Supplementary Note: Successive mutations in an antibody Fv directed at a DUF488 domain-containing protein

The target is a DUF488 domain-containing protein from candidate division WOR-3 bacterium.

Target sequence: MLKLIYTLGTGTRGIDNFLKIIKNFHIETVVDVRRFPTSKIEDFKKERLLLRCLKEGIEYIHLGDELGGYRKGGYEKWTKSDAFKSGIDKVAKIANNKIVCIICAETLPWKCHRRFIGKKLLTMGYRVIHIIDEKHTWVPKNESSKQMAFK
Starting antibody Fv, heavy and light chains, each numbered sequentially from its first residue: VH: QVQLVQSGAEVKKPGASVKLSCKASGFTLADDYVSWVRQAPGQGLEWMGEIDLIDDETNYAQKFQGRVTITADTSTSTAYMELSSLRSEDTAVYYCARHGPEIYSVVTGNPVNDKVSWGQGTLVTVSS VL: DIQMTQSPSSLSASVGDKVTITCHASQGIRNYLAWYQQKPGKAPKPLIYAASNLQSGVPSRFSGGGSGADYTLTISSLQPEDFATYYCQQFYNYPYTFGQGTKVEIK

Structure prediction before any mutation:
């Protein structure tokens, strides 16, 4: 059975808009894949974001060491590492029981390392939806056909 | 003004190769798909292939596999198509087309990508 | 490859007529379909994306419909400037094939 995993960027949006999106997609667990979970926006610093999520009944998990960006040699090479594979297995385990959203800083999913995380999860049989905002999502053009072919 | 500007007409002999260019004017080619479509005189449109500028991945129609190469240089916002081993049947107008990233509406589930631009076309004539 | 078959291959109609062009795919394409207008010597002009959504700047007399494998382009009141050839194209699976075209001639 395919499970659905979401991704979302914090971008320049405010925390209230972020939480509105999270609730609209019925997300239960936020997995933060920022290598350095800081922000110019105070509410998106790791400790504040955890507390804001908890207030809404949403679990927060940080997997920046395993899945974070900023990797020497590029992120695609990082996807071959044992740390990356371990992080992916942790996300998959959660997603089998909870509605999961992977988060990073970049608003546009195609500019963010989360697209590589999504690509790996797709090969494992998950469906992956990259959220842009309340009304818009992205699926890579070639992956869209593959996801629709799963039955 | 947003447009794709293609290189000028070419006359080639059978067996030669041709490399056409397609340059964005008024915007940058960054996160787009660039496809190449040809139209032989008096005929319909024929999709040749495309490049995804996000990861440089290419997909070609089987008919052109092995003869067509689509590339891009994002620093100059220019895409290219090279067709080798030309035959008289390759005489056509060649168009480039740009599509933005495929974005979906949460409400309808349908694509909402309306960022589509076509170049003016380049006539390639292959004659002996 | 998904084959796209348009009907009719050509038609003649008067200004003000309702014109309907059909596009049949050899398999379901889940609304991954666009319509184009092409005039002689010009590049194709996008009209419709995702089967039913009007491109920006396209007159409201154009509409798209259908689902599954069968789609339509409708011009509700034909105008002199609508003399052109119309193409459908599927974006469901590579290669992204076109229909053979429908030539619309105004009497």
């Amino acid at each position: 059975m395919l499970k659905l995993i979401y991704t979302l960027g914090t971008g320049t949006r405010g925390i209230d808009n972020f939480l509105k999106i999270i609730k609209n997609f019925h997300i239960e667990t936020v997995v933060d894949v920022r290598r350095f979970p800081t922000s110019k926006i105070e509410d998106f610093k790791k400790e504040r974001l955890l507390l804001r999520c908890l207030k809404e009944g949403i679990e927060y998990i940080h997997l920046g060491d395993e899945l974070g960006g900023y990797r020497k040699g590029g992120y695609e090479k990082w996807t071959k590492s044992d740390a990356f594979k371990s992080g992916i297995d942790k996300v998959a385990k959660i997603a089998n029981n909870k509605i999961v959203c992977i988060i990073c800083a970049e608003t546009l999913p195609w500019k963010c390392h989360r697209r590589f995380i999504g690509k790996k999860l797709l090969t494992m049989g998950y469906r992956v939806i990259h959220i842009i905002d309340e009304k818009h999502t992205w699926v890579p053009k070639n992956e869209s056909s593959k996801q629709m072919a799963f039955k | 003004q947003v447009q794709l500007v293609q290189s000028g007409a070419e006359v080639k002999k059978p067996g030669a190769s041709v490399k056409l260019s397609c340059k964005a004017s008024g915007f940058t080619l960054a996160d787009d798909y660039v496809s190449w479509v040809r139209q032989a005189p008096g005929q319909g449109l024929e999709w040749m292939g495309e490049i995804d500028l996000i990861d440089d991945e290419t997909n070609y129609a089987q008919k052109f596999q092995g003869r067509v190469t689509i590339t891009a240089d994002t620093s100059t916002s220019t895409a290219y198509m090279e067709l080798s081993s030309l035959r008289s049947e390759d005489t056509a107008v060649y168009y480039c087309a740009r599509h933005g990233p495929e974005i979906y509406s949460v409400v309808t589930g349908n694509p909402v990508n309306d960022k589509v631009s076509w170049g003016q076309g380049t006539l390639v004539t292959v004659s002996s | 490859d998904i084959q796209m078959t348009q009907s009719p291959s050509s038609l003649s109609a008067s200004v003000g007529d309702k014109v309907t062009i059909t596009c049949h795919a050899s398999q379901g394409i889940r609304n991954y379909l666009a319509w184009y207008q092409q005039k002689p010597g010009k590049a194709p002009k996008p009209l419709i994306y995702a089967a039913s959504n009007l491109q920006s700047g396209v007159p409201s007399r154009f509409s798209g419909g259908g689902s599954g494998a069968d789609y339509t382009l409708t011009i509700s009141s034909l105008q002199p400037e609508d003399f052109a050839t119309y193409y459908c194209q599927q974006f469901y699976n590579y290669p992204y094939t076109f229909g053979q075209g429908t030539k619309v001639e105004i009497k």

All structures and binding effects described here are computed, not measured, and could be wrong.

1. The first mutant carries heavy-chain D31S and light-chain Y94S. Binding to the target under D31S/Y94S is predicted to be severely impaired relative to the starting antibody, which remains the current lead. Heavy-chain D31, in CDR-H1, hydrogen-bonds to target W110, packs against it and forms a salt bridge with target K111. Serine has no charge to offer K111, which probably contributes to the loss. Light-chain Y94, in CDR-L3, has no steady target contact beforehand. The mutant's own pose is too uncertain to read new contacts from.

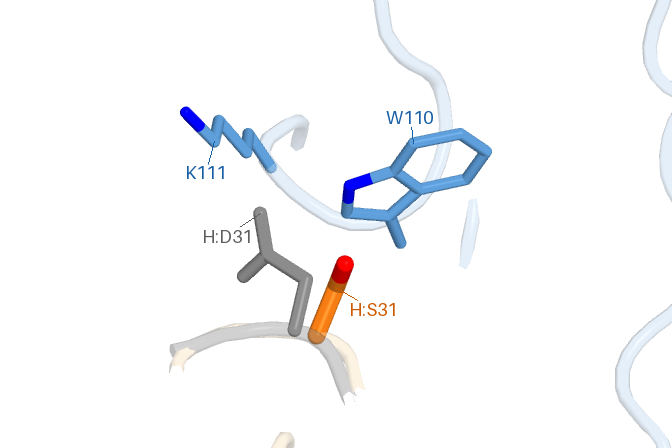
Heavy-chain D31S beside target W110 and K111, with the old side chain in gray, the new one in orange and target residues in blue; the mutant is laid onto the earlier pose. In every panel, a dashed line is a polar contact in that particular model; some don't hold up in repeat predictions, and the text doesn't count them.

2. The second mutant combines heavy-chain E102D with light-chain Y96F. If E102D/Y96F is engineered into this binder, the target is predicted to find it a looser partner, and the current lead stands. In CDR-H3, E102 only grazes target W138, T137, V139 and K141, whereas D102 packs against K141. In CDR-L3, F96 keeps the packing of Y96 on K141, and heavy-chain Y104 newly packs on target W138. These contacts do not explain the loss.

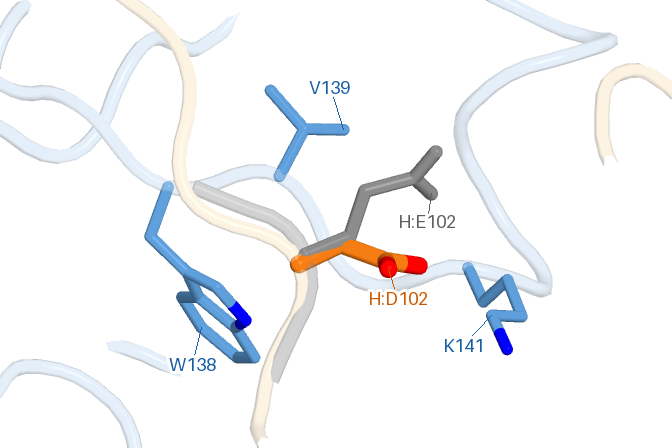
Heavy-chain E102D near target W138, V139 and K141.

3. The third mutant has two CDR-H3 mutations, heavy-chain P101A and S105I. On the matter of P101A/S105I, binding is predicted to suffer heavily, so the current lead is kept. P101 packs on target W110, while S105 makes only marginal contact with target K135. Alanine is smaller than proline and may cover the tryptophan less well, but the mutant's pose is unreliable and S105I could share the blame.

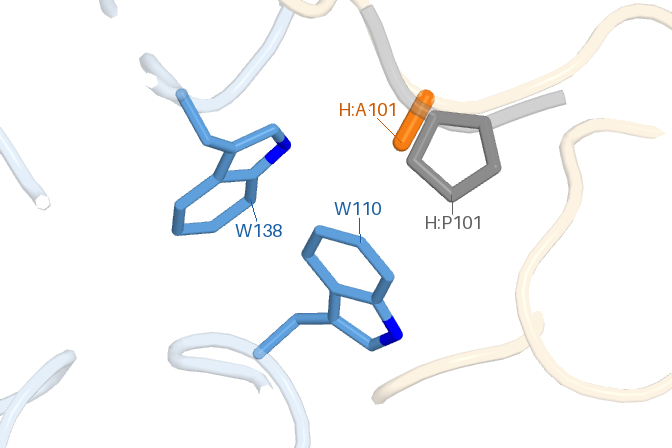
Heavy-chain P101A near target W110 and W138.

4. The fourth mutant joins heavy-chain V106Y to light-chain F91Y and Y92K. Were the binder to take on V106Y/F91Y/Y92K, the expected result would be a loss of binding; the current lead is unchanged. In CDR-H3, V106 packs on target F25, K135 and H136. Y106 retains F25 and K135 and the backbone pairing with K135, gives up H136, and gains contacts with E134, including a hydrogen bond to its backbone. In CDR-L3, Y92 loses its backbone hydrogen bond to target S145 on becoming lysine, and F91Y ends without steady contact. Light-chain R30 gains a hydrogen bond to the backbone of S145. The lost contacts may outweigh the gained ones, but no single mutation can be held responsible.

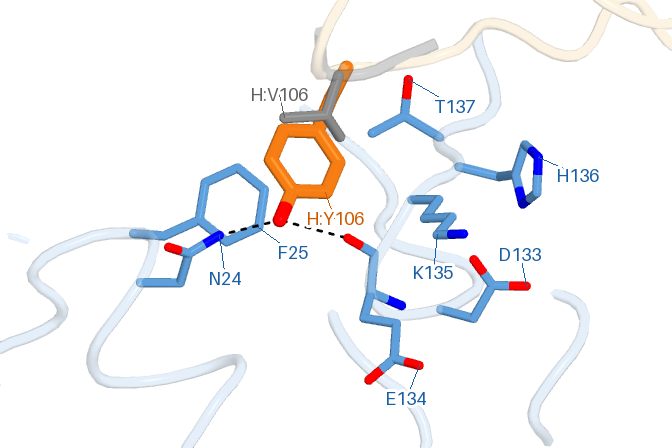
Heavy-chain V106Y among target N24, F25, D133, E134, K135, H136 and T137.

5. The fifth mutant carries heavy-chain D55E, in CDR-H2, and P111L, in CDR-H3. Binding to the target under D55E/P111L is predicted to be improved, and this mutant becomes the current lead. D55 barely reaches target R115 and K119; E55 forms salt bridges with both. This new pairing of opposite charges is the likeliest source of the gain. Position 111 has no steady contact before or after, and heavy-chain Y33 loses its hydrogen bond to the backbone of target K141.

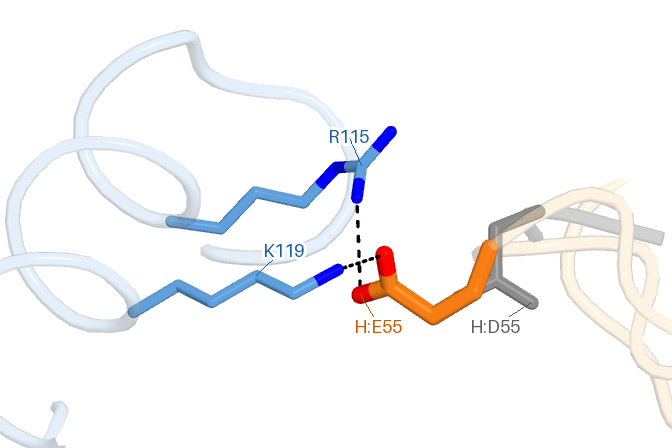
Heavy-chain D55E facing target R115 and K119.

6. The sixth mutant adds heavy-chain D52K and E102W and light-chain Y32L. If D52K/E102W/Y32L is engineered into this binder, the target is predicted to find it a much looser partner, and the current lead stays. In CDR-H2, residue 52 merely grazes target N142 in either form. W102 packs on K141, as E102 does. In CDR-L1, Y32 packs on target F150, while L32 packs on S145 instead. Heavy-chain E55 loses both its salt bridges and E57 its hydrogen bond to N142, though Y104 gains one to S144. Lysine at 52 adds positive charge facing a target surface already rich in it, a plausible part of the harm.

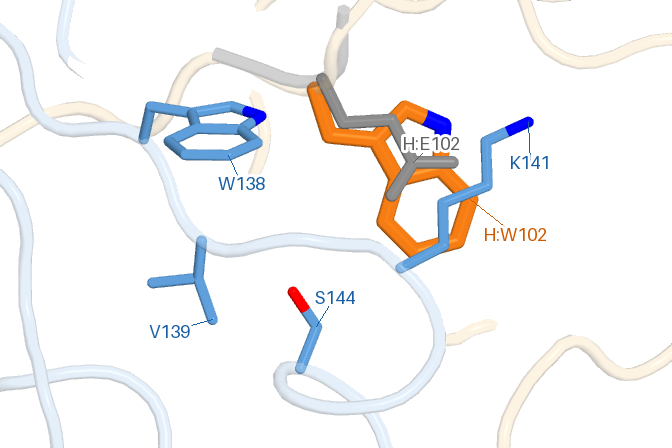
Heavy-chain E102W near target W138, V139, K141 and S144.

7. The seventh mutant pairs heavy-chain I103L with L111G, both in CDR-H3. On the matter of I103L/L111G, binding is predicted to suffer greatly; the current lead is retained. I103 packs on target W110, I132, H136 and W138, but L103 keeps only W110 and W138. Leucine matches isoleucine in size and greasiness but differs in shape, so the lost packing may reflect a poorer fit. Residue 111 touches nothing steadily in either form, and its share in the loss is unresolved.

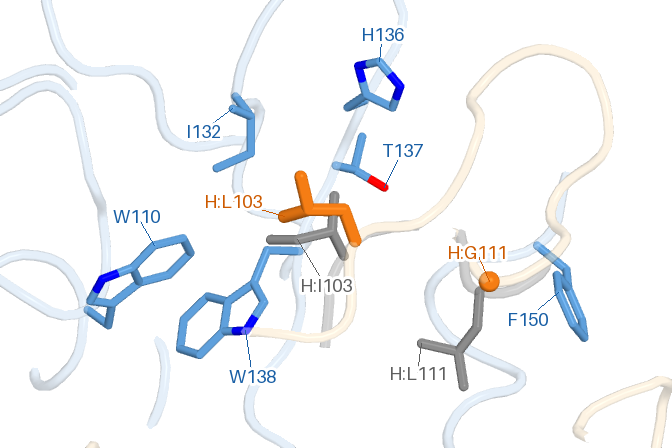
Heavy-chain I103L and L111G with target W110, I132, H136, T137, W138 and F150.

8. The eighth mutant contains heavy-chain Y104G and S105T and light-chain Y92F. Were the binder to take on Y104G/S105T/Y92F, the predicted result would be a large loss of binding, leaving the current lead in place. Y104 packs on target V139 and A149; G104 keeps only the backbone pairing with T137. T105 still just brushes the target, at K135 and T137. F92 exchanges packing on S145 for a backbone hydrogen bond to it, and heavy-chain I103 loses W138. The contacts do not show which mutation matters most.

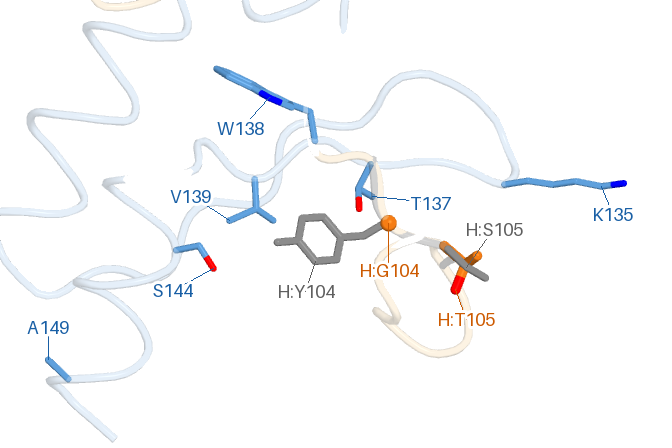
Heavy-chain Y104G and S105T near target K135, T137, W138, V139, S144 and A149.

9. The ninth mutant has heavy-chain E55D and E102Q. Binding to the target under E55D/E102Q is predicted to be impaired, and the current lead holds. D55 preserves the salt bridges with target R115 and K119, and Q102 still packs on K141. Heavy-chain Y33 regains its hydrogen bond to the K141 backbone, E57 gains a salt bridge with K119, and Y104 gains a hydrogen bond to S144. Against this, E57 loses its hydrogen bond to N142 and light-chain Y96 its packing on K141. On contacts alone, the loss remains unexplained.

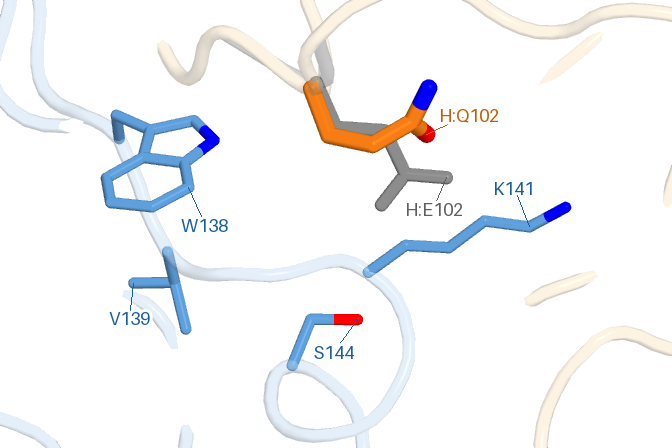
Heavy-chain E102Q near target W138, V139, K141 and S144.

10. The tenth mutant carries heavy-chain Y104A and K115R, both in CDR-H3. If Y104A/K115R is engineered into this binder, the target is predicted to find it a tighter partner, and the mutant becomes the current lead. A104 loses the packing on target V139 and A149 but keeps the backbone pairing with T137. Elsewhere, E102 gains backbone pairing with V139, light-chain Y92 a backbone hydrogen bond to K146, and heavy-chain H99 a hydrogen bond to K141. These new bonds may outweigh the packing that E102 and light-chain Y96 lose on K141. Residue 115 makes no steady contact, but its effect is not isolated.

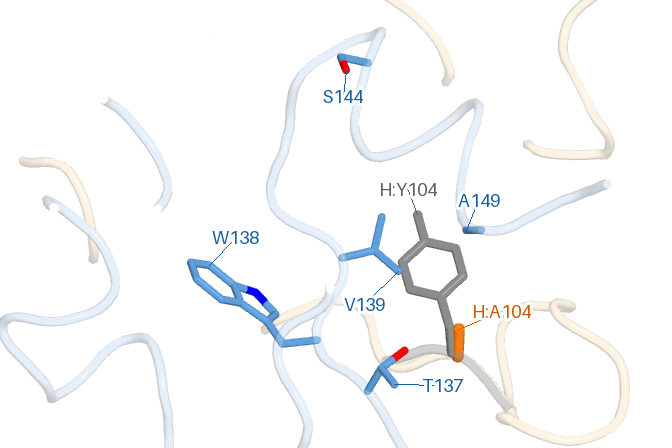
Heavy-chain Y104A near target T137, W138, V139, S144 and A149.

11. The eleventh mutant combines heavy-chain Y33L and E102L with light-chain N93T. On the matter of Y33L/E102L/N93T, binding is predicted to improve, and this mutant is the new current lead. L33 packs on target K141 as Y33 does. L102 keeps the backbone pairing with V139 and now packs on V139 and K146; a greasy side chain plausibly suits that valine. T93 only grazes the target. Salt bridges are reshuffled: D52 gains one with K141, E50 loses its own, and E55 gives up R115 and K119 to pack on W138 and P140.

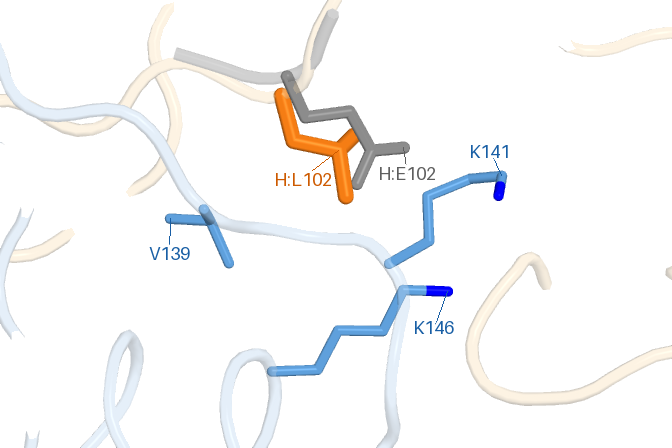
Heavy-chain E102L near target V139, K141 and K146.

12. The twelfth mutant has heavy-chain I103G and light-chain Y92K. Were the binder to take on I103G/Y92K, the expected result would be a large loss of binding; the current lead remains. I103 packs on target W110, H136 and W138, and glycine has no side chain to replace that packing, a likely cause of harm. Y92 packs on K146 and hydrogen-bonds to it through its backbone, so Y92K may also contribute. No dependable pose shows the new contacts.

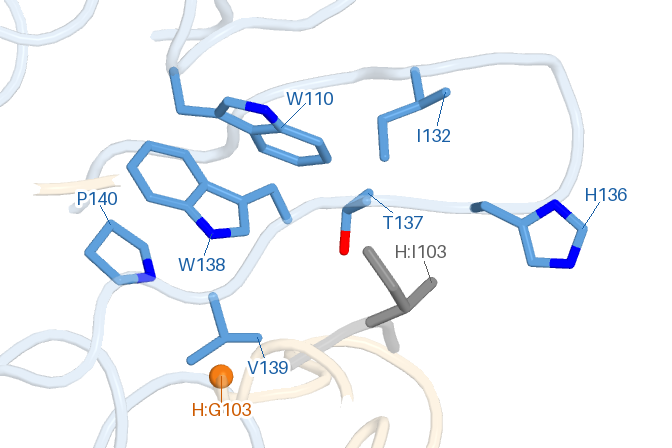
Heavy-chain I103G, laid onto the earlier pose, among target W110, I132, H136, T137, W138, V139 and P140.

13. The thirteenth mutant joins heavy-chain D31P and D52E to light-chain Y32R. Binding to the target under D31P/D52E/Y32R is predicted to be badly impaired, so the current lead is kept. P31 packs on target W110 and W138 but, being uncharged, cannot hold the salt bridge with K111, a probable part of the loss. E52 loses the salt bridge of D52 with K141. R32 trades contacts with K146 and F150 for a hydrogen bond to the backbone of S144. The whole pose shifts: E55 returns to R115 and K119, while I54 leaves W110.

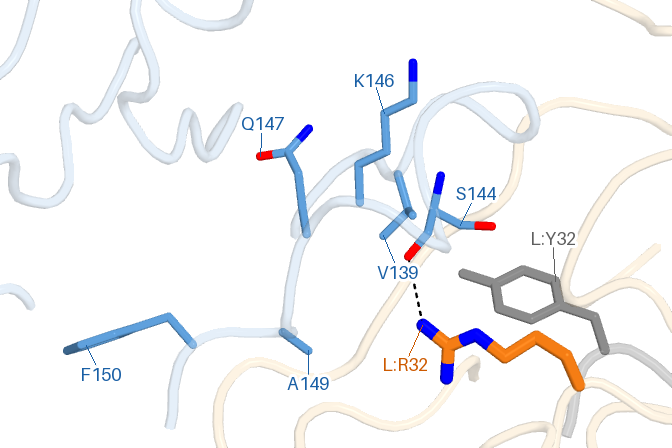
Light-chain Y32R near target V139, S144, K146, Q147, A149 and F150.

14. The fourteenth mutant carries heavy-chain D52W and V106N and light-chain R30K. If D52W/V106N/R30K is engineered into this binder, the target is predicted to find it a much looser partner, and the current lead is unchanged. D52 forms a salt bridge with target K141, V106 packs on F25, K135 and H136, and R30 packs on Q147. Tryptophan has no charge with which to keep the K141 salt bridge, which may explain part of the loss. The mutant's pose is too uncertain to show what replaces these contacts.

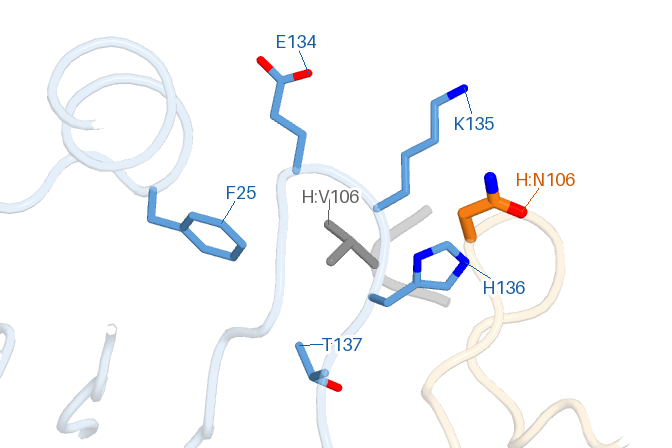
Heavy-chain V106N, laid onto the earlier pose, near target F25, E134, K135, H136 and T137.

The best design overall is the eleventh mutant, predicted to bind far better than the starting antibody. It carries heavy-chain Y33L, D55E, E102L, Y104A, P111L and K115R, and light-chain N93T.

Final design, heavy and light chains: VH: QVQLVQSGAEVKKPGASVKLSCKASGFTLADDLVSWVRQAPGQGLEWMGEIDLIEDETNYAQKFQGRVTITADTSTSTAYMELSSLRSEDTAVYYCARHGPLIASVVTGNLVNDRVSWGQGTLVTVSS VL: DIQMTQSPSSLSASVGDKVTITCHASQGIRNYLAWYQQKPGKAPKPLIYAASNLQSGVPSRFSGGGSGADYTLTISSLQPEDFATYYCQQFYTYPYTFGQGTKVEIK

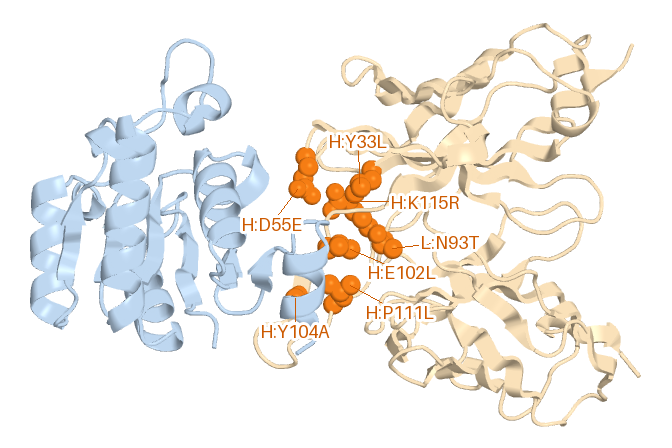
The whole final complex, with the target in pale blue, the binder in pale orange and the side chains that differ from the start as orange spheres.

What the predictions favor for this target is a greasy CDR-H3 core flanked by acidic residues. Heavy-chain I103 sits against target W110, H136 and W138, and both leucine and glycine there accompany large losses. V106 serves F25, K135 and H136; tyrosine and asparagine fare worse, each in company. P101 is best left on W110. At 102, leucine accompanies a gain, while aspartate, tryptophan and glutamine do not. At 104, alanine appears in a better design and glycine in a much worse one, so packing by a large side chain there seems dispensable.

The target's lysines and arginine call for acids: heavy-chain D31 for K111, D52 for K141, and an acid at 55, where glutamate is favored although aspartate can make the same salt bridges. Lysine at 52 is best avoided. On the light chain, the predictions favor keeping aromatic Y32 and Y92 near K146, with Y32 also against F150. Most mutations were tested in combination, so these single-position lessons remain tentative.